# A nanobody against a Shimia response regulator

The target is a response regulator, or possibly one domain of it, from an unclassified Shimia bacterium. The binder is a 122-residue nanobody, numbered sequentially rather than by an antibody scheme. All structures and outcomes here are computed, not measured.

Target sequence: MIENLMMIDDSAIEQKIYQKIVTRSEIVSNLHQFFEPERALEFMRTNRDFRADAILLDINMPRMNGFEFLEAATSEFGADFTNATVIMLTTSISERDMEKARSFEVVRAYINKPLKLDHLAMIDDLLTQDTD

Starting nanobody: QVQLQESGGGLVQAGGSLRLSCAASGTTYRIFAAGWYRQAPGKERELVASILRRGRTKYADSVKGRFTISRDNAKNTVYLQMNSLKPEDTAVYYCAVITGRFISLSGDFDYWGQGTQVTVSS

Here is the predicted structure of the unmutated complex.
Amino acid sequence: MIENLMMIDDSAIEQKIYQKIVTRSEIVSNLHQFFEPERALEFMRTNRDFRADAILLDINMPRMNGFEFLEAATSEFGADFTNATVIMLTTSISERDMEKARSFEVVRAYINKPLKLDHLAMIDDLLTQDTD
Amino acid sequence: QVQLQESGGGLVQAGGSLRLSCAASGTTYRIFAAGWYRQAPGKERELVASILRRGRTKYADSVKGRFTISRDNAKNTVYLQMNSLKPEDTAVYYCAVITGRFISLSGDFDYWGQGTQVTVSS
């Protein structure tokens, strides 16, 4: 069960599709969608008690791309952000983009679009602590 | 660098059992996802069973009820218990895993074993 899922993606059409997939999954309690990474930063700045369990982050966005968002959020929020779990959700199949994403400690996974129900189940599994 | 060591294959009569093991070494991370694949001569490699870190499993229809995948997280090892074996189960069996801090969910498993032969005589 994912209590709070944040999605940062500039595509209004994709964000509507994501909302339907998330609703069908029944494993996400609250969905927080931002079409601009700057708006996500502002939300985090004004809601310092909020913690996303996972952040699905697109790479290719105008004005501030996904990597620039990661840099900005890390710089401004420090540990309050770097303890979050970021999953890249992107069309890029580039090894360069994947390796760049891997270089951010906060990034735990890389998913190619389109988002599928199976991806949400795998993210839920990734967030759950091992029960030795 | 992650290495997979498969064991437990061999020759068995129809109706018999075998247990395959796959131990991951060269990493401090637990296996996130694992699967057993098989490839018979002249056929494509097929998924037989898979297991996630929390124990969620999937099975091919052809082995359901006869095979059981399991894992030992402390030993970083995955097992395939194969019961009621049939000649059509004859194949090379491959262990495959996803592990590490960074998980790619965009494709196939990250690491593959070299395979172990299972031969079921009639």
């Amino acid at each position: 069960m994912i209590e709070n899922l944040m999605m940062i993606d500039d595509s209004a059409i994709e964000q509507k599709i994501y909302q339907k997939i998330v609703t069908r999954s029944e494993i996400v309690s609250n969905l927080h969608q931002f079409f601009e990474p700057e708006r996500a930063l502002e939300f985090m700045r004004t809601n310092r008690d909020f913690r996303a369990d996972a952040i699905l982050l697109d790479i290719n966005m105008p004005r501030m791309n996904g990597f620039e968002f990661l840099e900005a959020a890390t710089s401004e929020f420090g540990a309050d952000f770097t303890n979050a779990t970021v999953i890249m959700l992107t069309t890029s199949i580039s090894e360069r983009d994947m390796e760049k994403a891997r270089s951010f400690e906060v990034v735990r996974a890389y998913i190619n679009k389109p988002l599928k129900l199976d991806h949400l189940a795998m993210i839920d599994d990734l967030l759950t602590q091992d029960t030795d | 660098q992650v290495q997979l060591q498969e064991s437990g294959g061999g020759l068995v009569q129809a109706g018999g059992s075998l247990r395959l093991s796959c131990a991951a070494s060269g990493t401090t991370y637990r296996i996130f996802a694992a699967g057993w694949y098989r490839q018979a001569p002249g056929k494509e490699r097929e998924l037989v069973a898979s297991i996630l870190r929390r124990g969620r499993t999937k099975y091919a229809d052809s082995v359901k009820g006869r095979f059981t995948i399991s894992r030992d997280n402390a030993k970083n090892t995955v097992y395939l218990q194969m019961n009621s074996l049939k000649p059509e189960d004859t194949a090379v069996y491959y262990c495959a895993v996803i592990t590490g801090r960074f998980i790619s969910l965009s494709g196939d498993f990250d690491y593959w074993g070299q395979g172990t032969q299972v031969t079921v005589s009639s």

The binder's CDR3 lies along a target strand, with Ile103 and Leu105 pairing backbone to backbone with the stretch from target Arg108 to Tyr110. Binder Phe102 rests against target Met98, Ala101, Arg102, Val107 and Tyr110, while binder Arg101 hydrogen-bonds to the neighboring loop. CDR1 and CDR2 meet the target's acidic C-terminal end, around Asp125.

Each step edits the parent sequence, the best design so far, and is compared with it.

## 1. I103V

I103V leaves predicted binding essentially unchanged, so the parent stays. Valine keeps the backbone bonds to target Arg108 and Tyr110 and adds contact with Ala109. Both side chains are β-branched and suit a strand.

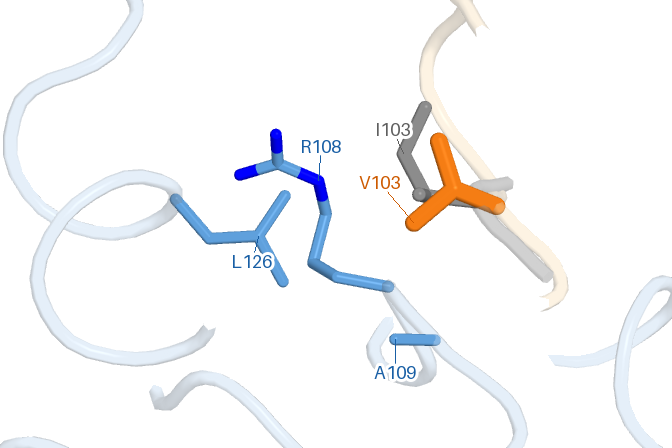
I103V near target Arg108, Ala109 and Leu126, with the old side chain gray, the new one orange and target residues blue. The close-ups each come from a single predicted structure, whose polar contacts are dashed; the description keeps to bonds found in a majority of the models.

## 2. F32Q and L52I

Together, F32Q and L52I are predicted to diminish binding and are dropped. In the parent, binder Phe32 leans on target Asp125, while binder Leu52 has no steady partner. The variant cannot be placed reliably, and neither edit can be singled out.

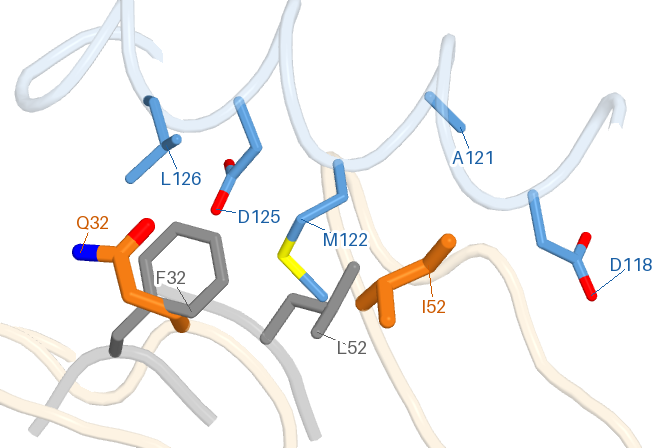
F32Q and L52I near target Met122, Asp125 and Leu126.

## 3. R53N and S106K

R53N with S106K makes little difference to the calculation, and the parent stands. Binder Asn53 loses arginine's bond to the target Asp125 backbone. In CDR3, the long Lys106 trades serine's bonds to target Tyr110 and Asn112 for contacts with Ile93 and Met98, which may compensate.

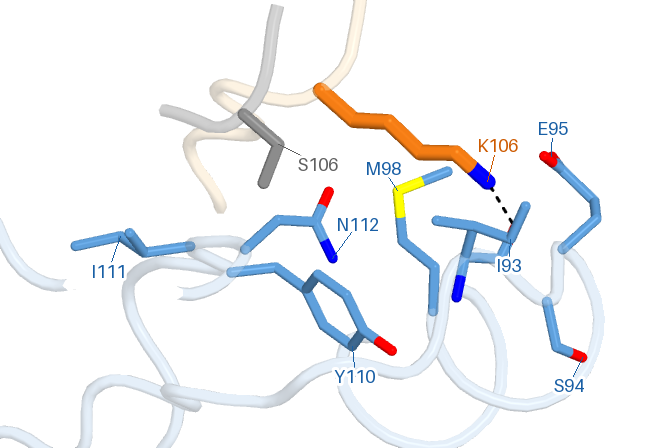
S106K near target Ile93, Met98, Tyr110 and Asn112.

## 4. R54Y

The calculation is indifferent to R54Y, which is set aside. Binder Arg54 forms salt bridges with target Asp124 and Asp125, whereas the tyrosine only grazes Asp118 and Met122. Those salt bridges appear dispensable here.

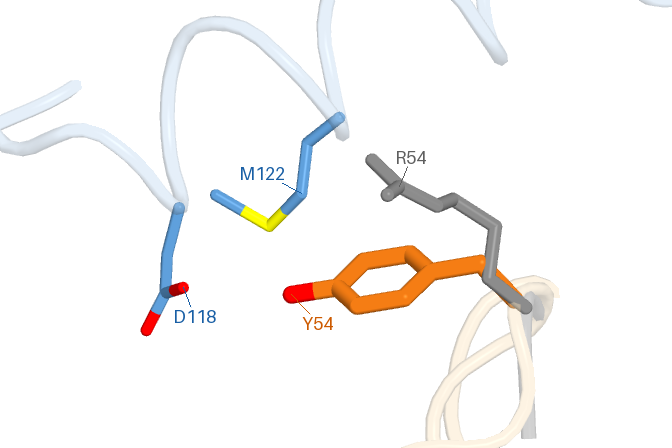
R54Y near target Asp118 and Met122, with the old binder laid onto the new pose.

## 5. F32H and R54P

F32H and R54P leave the prediction level and are not kept. Binder His32 shifts from target Asp125 to Leu126 and hydrogen-bonds to Gln129. Binder Pro54 has no lasting contact, but framework Arg71 now pairs with target Asp125, perhaps replacing the lost charge.

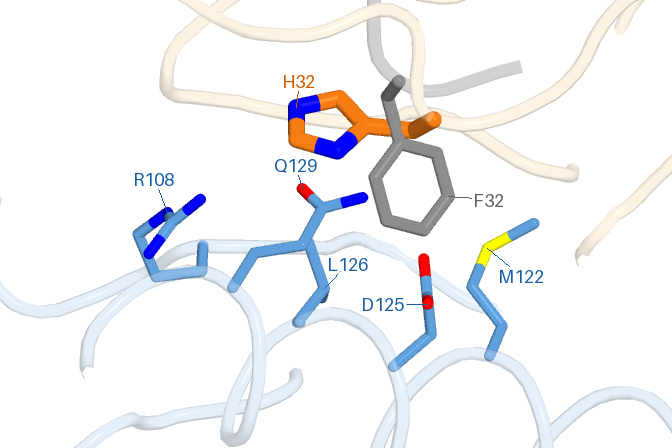
F32H near target Asp125, Leu126 and Gln129.

## 6. R53E

R53E is neither favored nor disfavored, so the parent remains. The binder's glutamate gives up the bond to the target Asp125 backbone and rests against Gln129. Tolerance of a charge reversal suggests that this position contributes little.

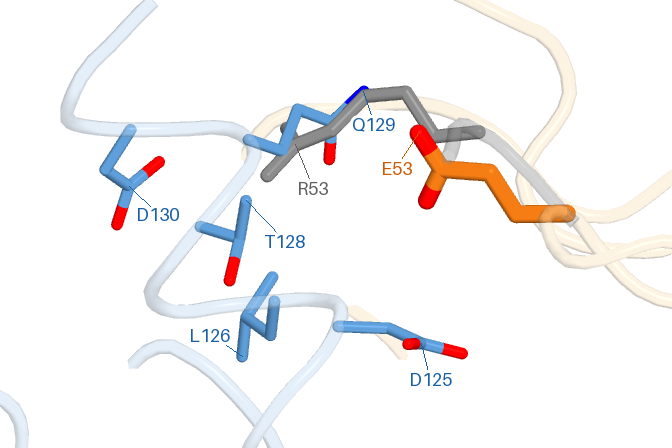
R53E near target Asp125 and Gln129.

## 7. R101A

The calculation disfavors R101A, and it is discarded. Binder Arg101 donates hydrogen bonds to the backbone of target Arg102, Phe104, Glu105 and Val107, and forms a salt bridge with Glu105. A methyl group can do neither, which probably explains why no dependable pose emerges.

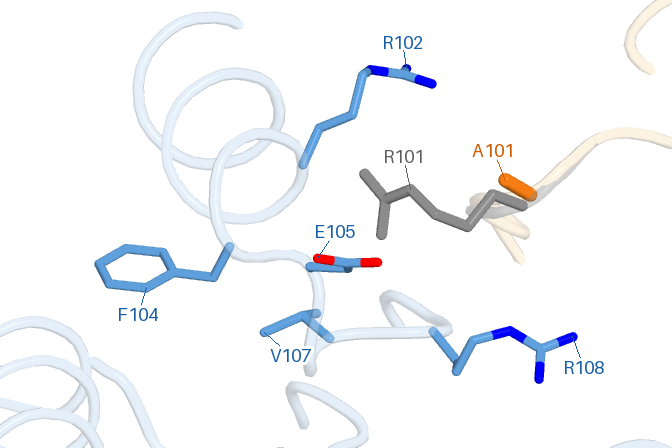
R101A beside target Arg102, Phe104, Glu105 and Val107.

## 8. F102I

F102I is predicted to boost binding and enters the parent sequence. Isoleucine keeps most of phenylalanine's partners, including target Met98, Val107 and Tyr110, and adds Arg108 and Ala109. Binder Ser104 and Leu105 also gain strand contacts, although binder Arg101 loses some hydrogen bonds. The smaller, branched side chain may let CDR3 sit closer to the strand.

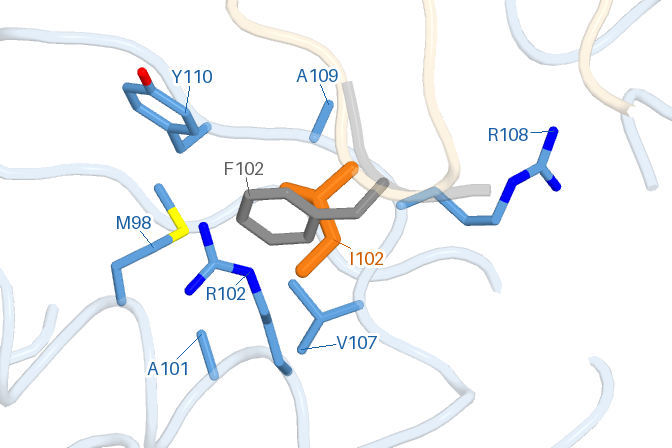
F102I among target Met98, Val107, Arg108, Ala109 and Tyr110.

## 9. I103V

On the new parent, I103V has no appreciable predicted effect and is not retained. As before, valine preserves the pairing with target Arg108 and Tyr110 and touches Ala109.

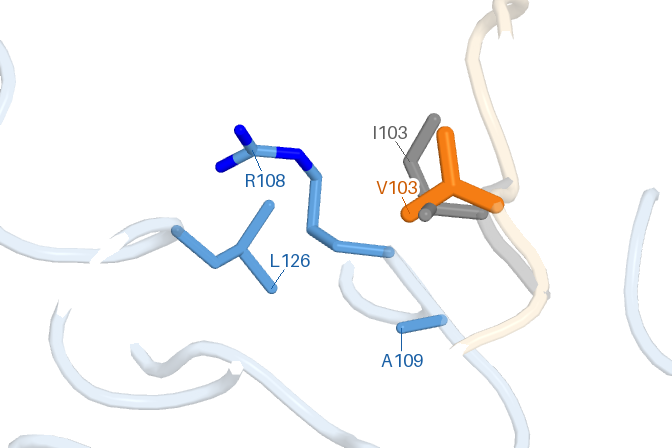
I103V beside target Arg108 and Ala109.

## 10. A34M and R56I

The calculation favors A34M with R56I, and both are carried forward. Neither original residue has a steady target contact; afterward, binder Met34 still has none and Ile56 only brushes target Ala121. However, binder Leu52 now settles against target Met122 and Asp125. The benefit may be an indirect repositioning of CDR2, with neither edit isolated as its cause.

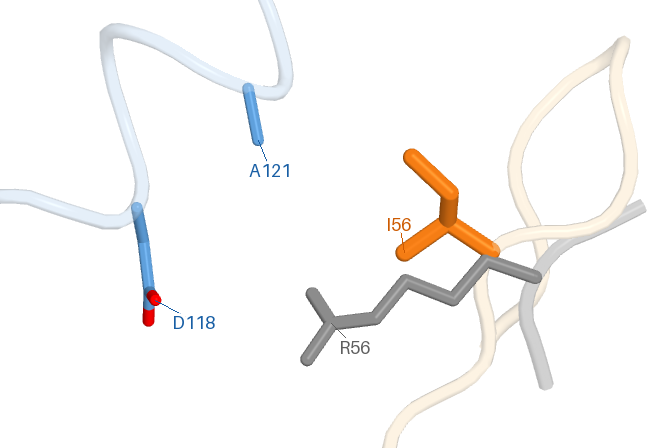
R56I near target Asp118 and Ala121.

## 11. I103V and S106N

Combining I103V with S106N is predicted to boost binding, giving a new parent. Binder Val103 makes the same contacts as isoleucine. Binder Asn106 keeps serine's bond to the target Asn112 backbone and also reaches Ile111. Valine's neutrality in earlier parents hints that asparagine matters more, but S106N is never tried alone.

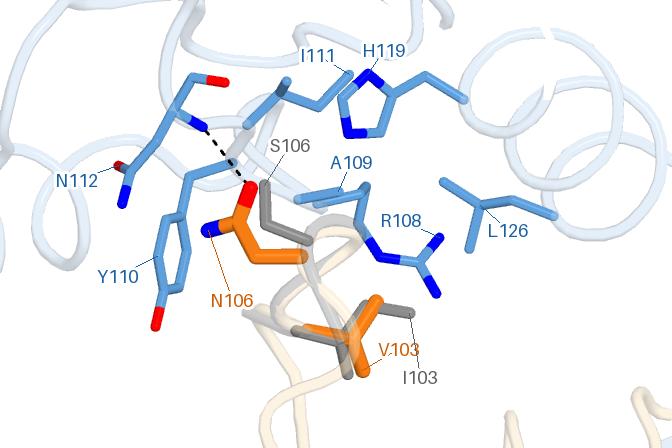
I103V and S106N along target Arg108 to Asn112.

## 12. R30S

With R30S, predicted binding holds steady and the parent is retained. Serine removes a like-charge encounter between binder Arg30 and target Arg108, and swaps a bond to the target Leu126 backbone for one to Gln129. Any repulsion there seems minor or offset.

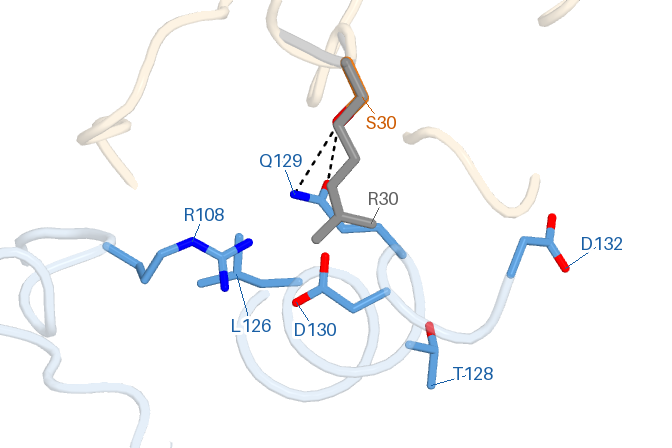
R30S near target Arg108, Leu126 and Gln129.

## 13. F32I and R53F

F32I plus R53F is disfavored and left behind. Binder Ile32 keeps phenylalanine's contacts with target Met122 and Leu126, and Phe53 lies against target Asp125, which arginine only skimmed. Meanwhile, binder Leu52 and Arg54 lose interactions with that aspartate. CDR2 may be displaced, through either edit or both.

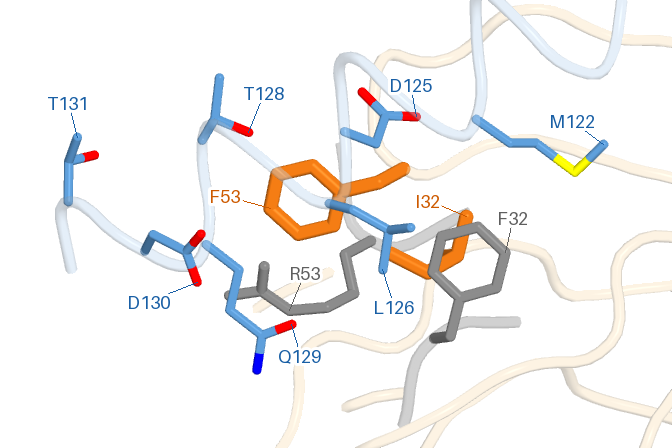
F32I and R53F near target Met122, Asp125 and Leu126.

## 14. L52V and L105F

L52V and L105F are predicted to diminish binding sharply, so the parent stays. Both binder leucines touch target Met122, and Leu105 also fits against Ala109 and Ile111. The variant has no trustworthy pose. Valine may be too short or phenylalanine too bulky, but the pair cannot tell us which.

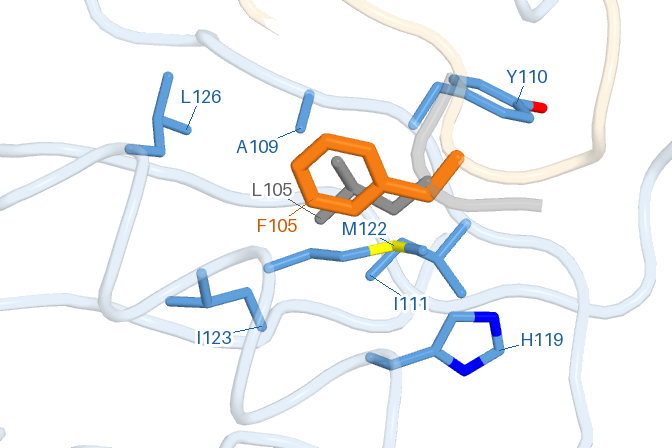
L105F near target Ala109, Ile111 and Met122.

## 15. L52F and I102Y

The calculation strongly disfavors L52F with I102Y, and neither is kept. Binder Phe52 retains target Met122 but loses Asp125. Binder Tyr102 bonds to the target Met98 backbone while losing isoleucine's contacts with Ala101, Arg108 and Tyr110. A ring fitting poorly here would agree with step 8, though L52F may also be responsible.

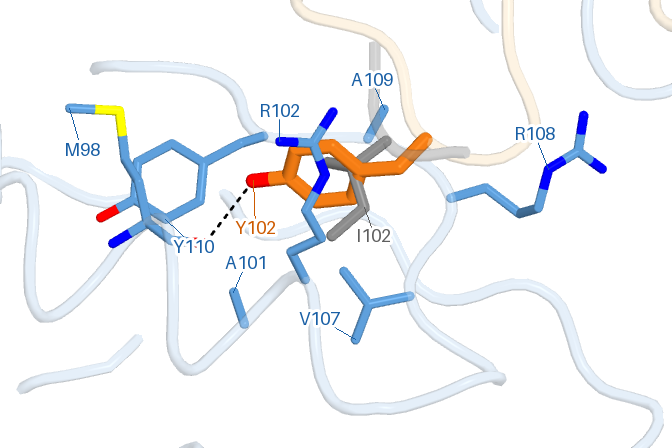
I102Y among target Met98, Arg102, Val107 and Ala109.

## 16. R101K

R101K leaves the prediction about where it was, and arginine stays. The binder's lysine still bonds to the backbone of target Arg102 and Phe104, though it loses Val107 and Arg108. A long, positive hydrogen-bond donor seems sufficient.

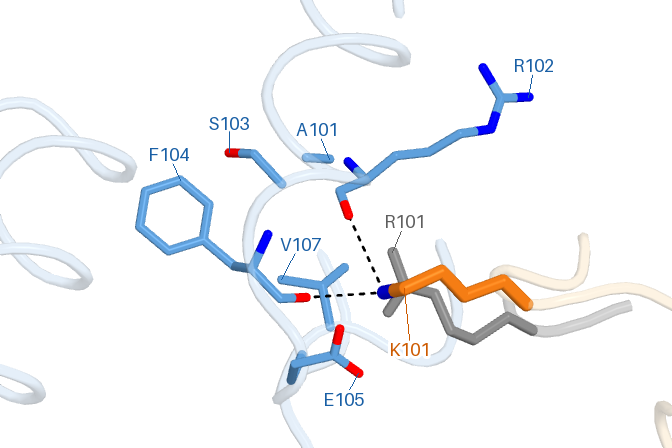
R101K beside target Arg102, Phe104 and Val107.

## 17. R54Y

In this parent, R54Y is predicted to boost binding and is adopted. The salt bridge to target Asp124 goes, but the ring lies along target Asp125, Thr128 and Asp130, with hydrogen bonds to the latter two. Binder Arg53 also gains a salt bridge with target Asp130. The same edit was neutral in step 4, so the intervening changes may have positioned CDR2 to use it.

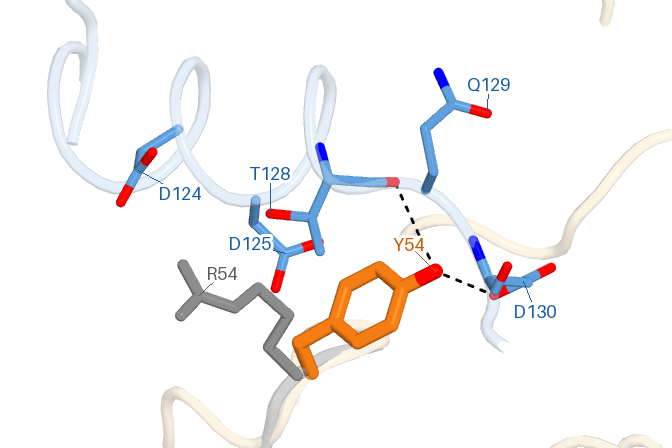
R54Y near target Asp124, Asp125, Thr128 and Asp130.

## 18. R101Y

R101Y is heavily disfavored, and the parent stands. Binder Arg101 bonds to the backbone of target Arg102 and Val107 and pairs with Glu105; with tyrosine, no convincing pose is found. A rigid, uncharged ring probably cannot serve these backbone carbonyls as arginine or lysine can.

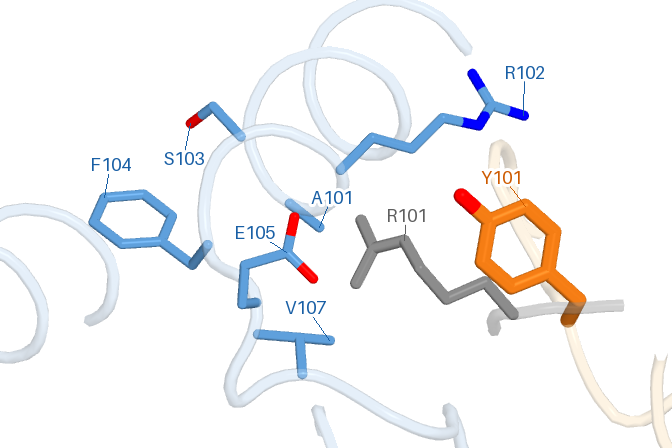
R101Y near target Arg102, Glu105 and Val107, with the variant laid onto the earlier design's pose.

## What this target wants

The best design comes from step 17 and carries A34M, R54Y, R56I, F102I, I103V and S106N. The calculation favors it greatly over the start and models its interface confidently.

Final nanobody: QVQLQESGGGLVQAGGSLRLSCAASGTTYRIFAMGWYRQAPGKERELVASILRYGITKYADSVKGRFTISRDNAKNTVYLQMNSLKPEDTAVYYCAVITGRIVSLNGDFDYWGQGTQVTVSS

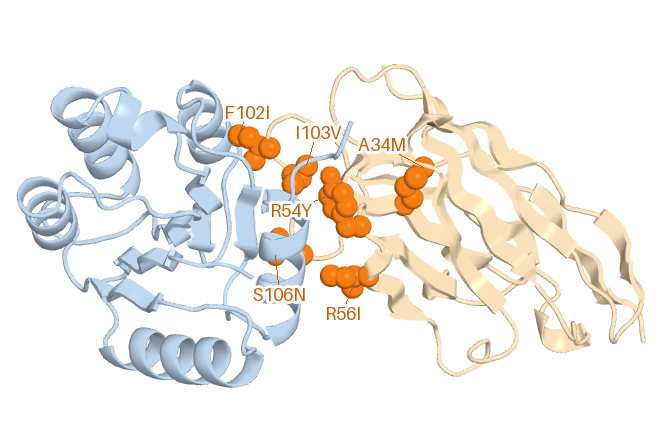
The final complex, with the target pale blue, the binder pale orange and side chains that differ from the start as orange spheres.

The predictions favor a CDR3 paired with the target strand around Tyr110. Binder position 101 needs arginine or lysine to meet the adjacent loop's carbonyls. Position 102 prefers isoleucine to phenylalanine, and 103 accepts isoleucine or valine. The favored design keeps Leu105 against target Ile111 and Met122, with Asn106 beside target Asn112.

At the target's C-terminal end, the predictions favor binder Leu52 against the helix and, in the later design, Tyr54 along the tail, with Met34 and Ile56 supported only as a pair. Positive charge at binder positions 30, 53 and 54 appears optional despite the acidic surface.

The calculation argues against alanine or tyrosine at binder position 101. It also suggests caution in replacing Leu52 or Leu105, putting tyrosine at 102, or removing the ring at 32, although that evidence comes only from paired edits.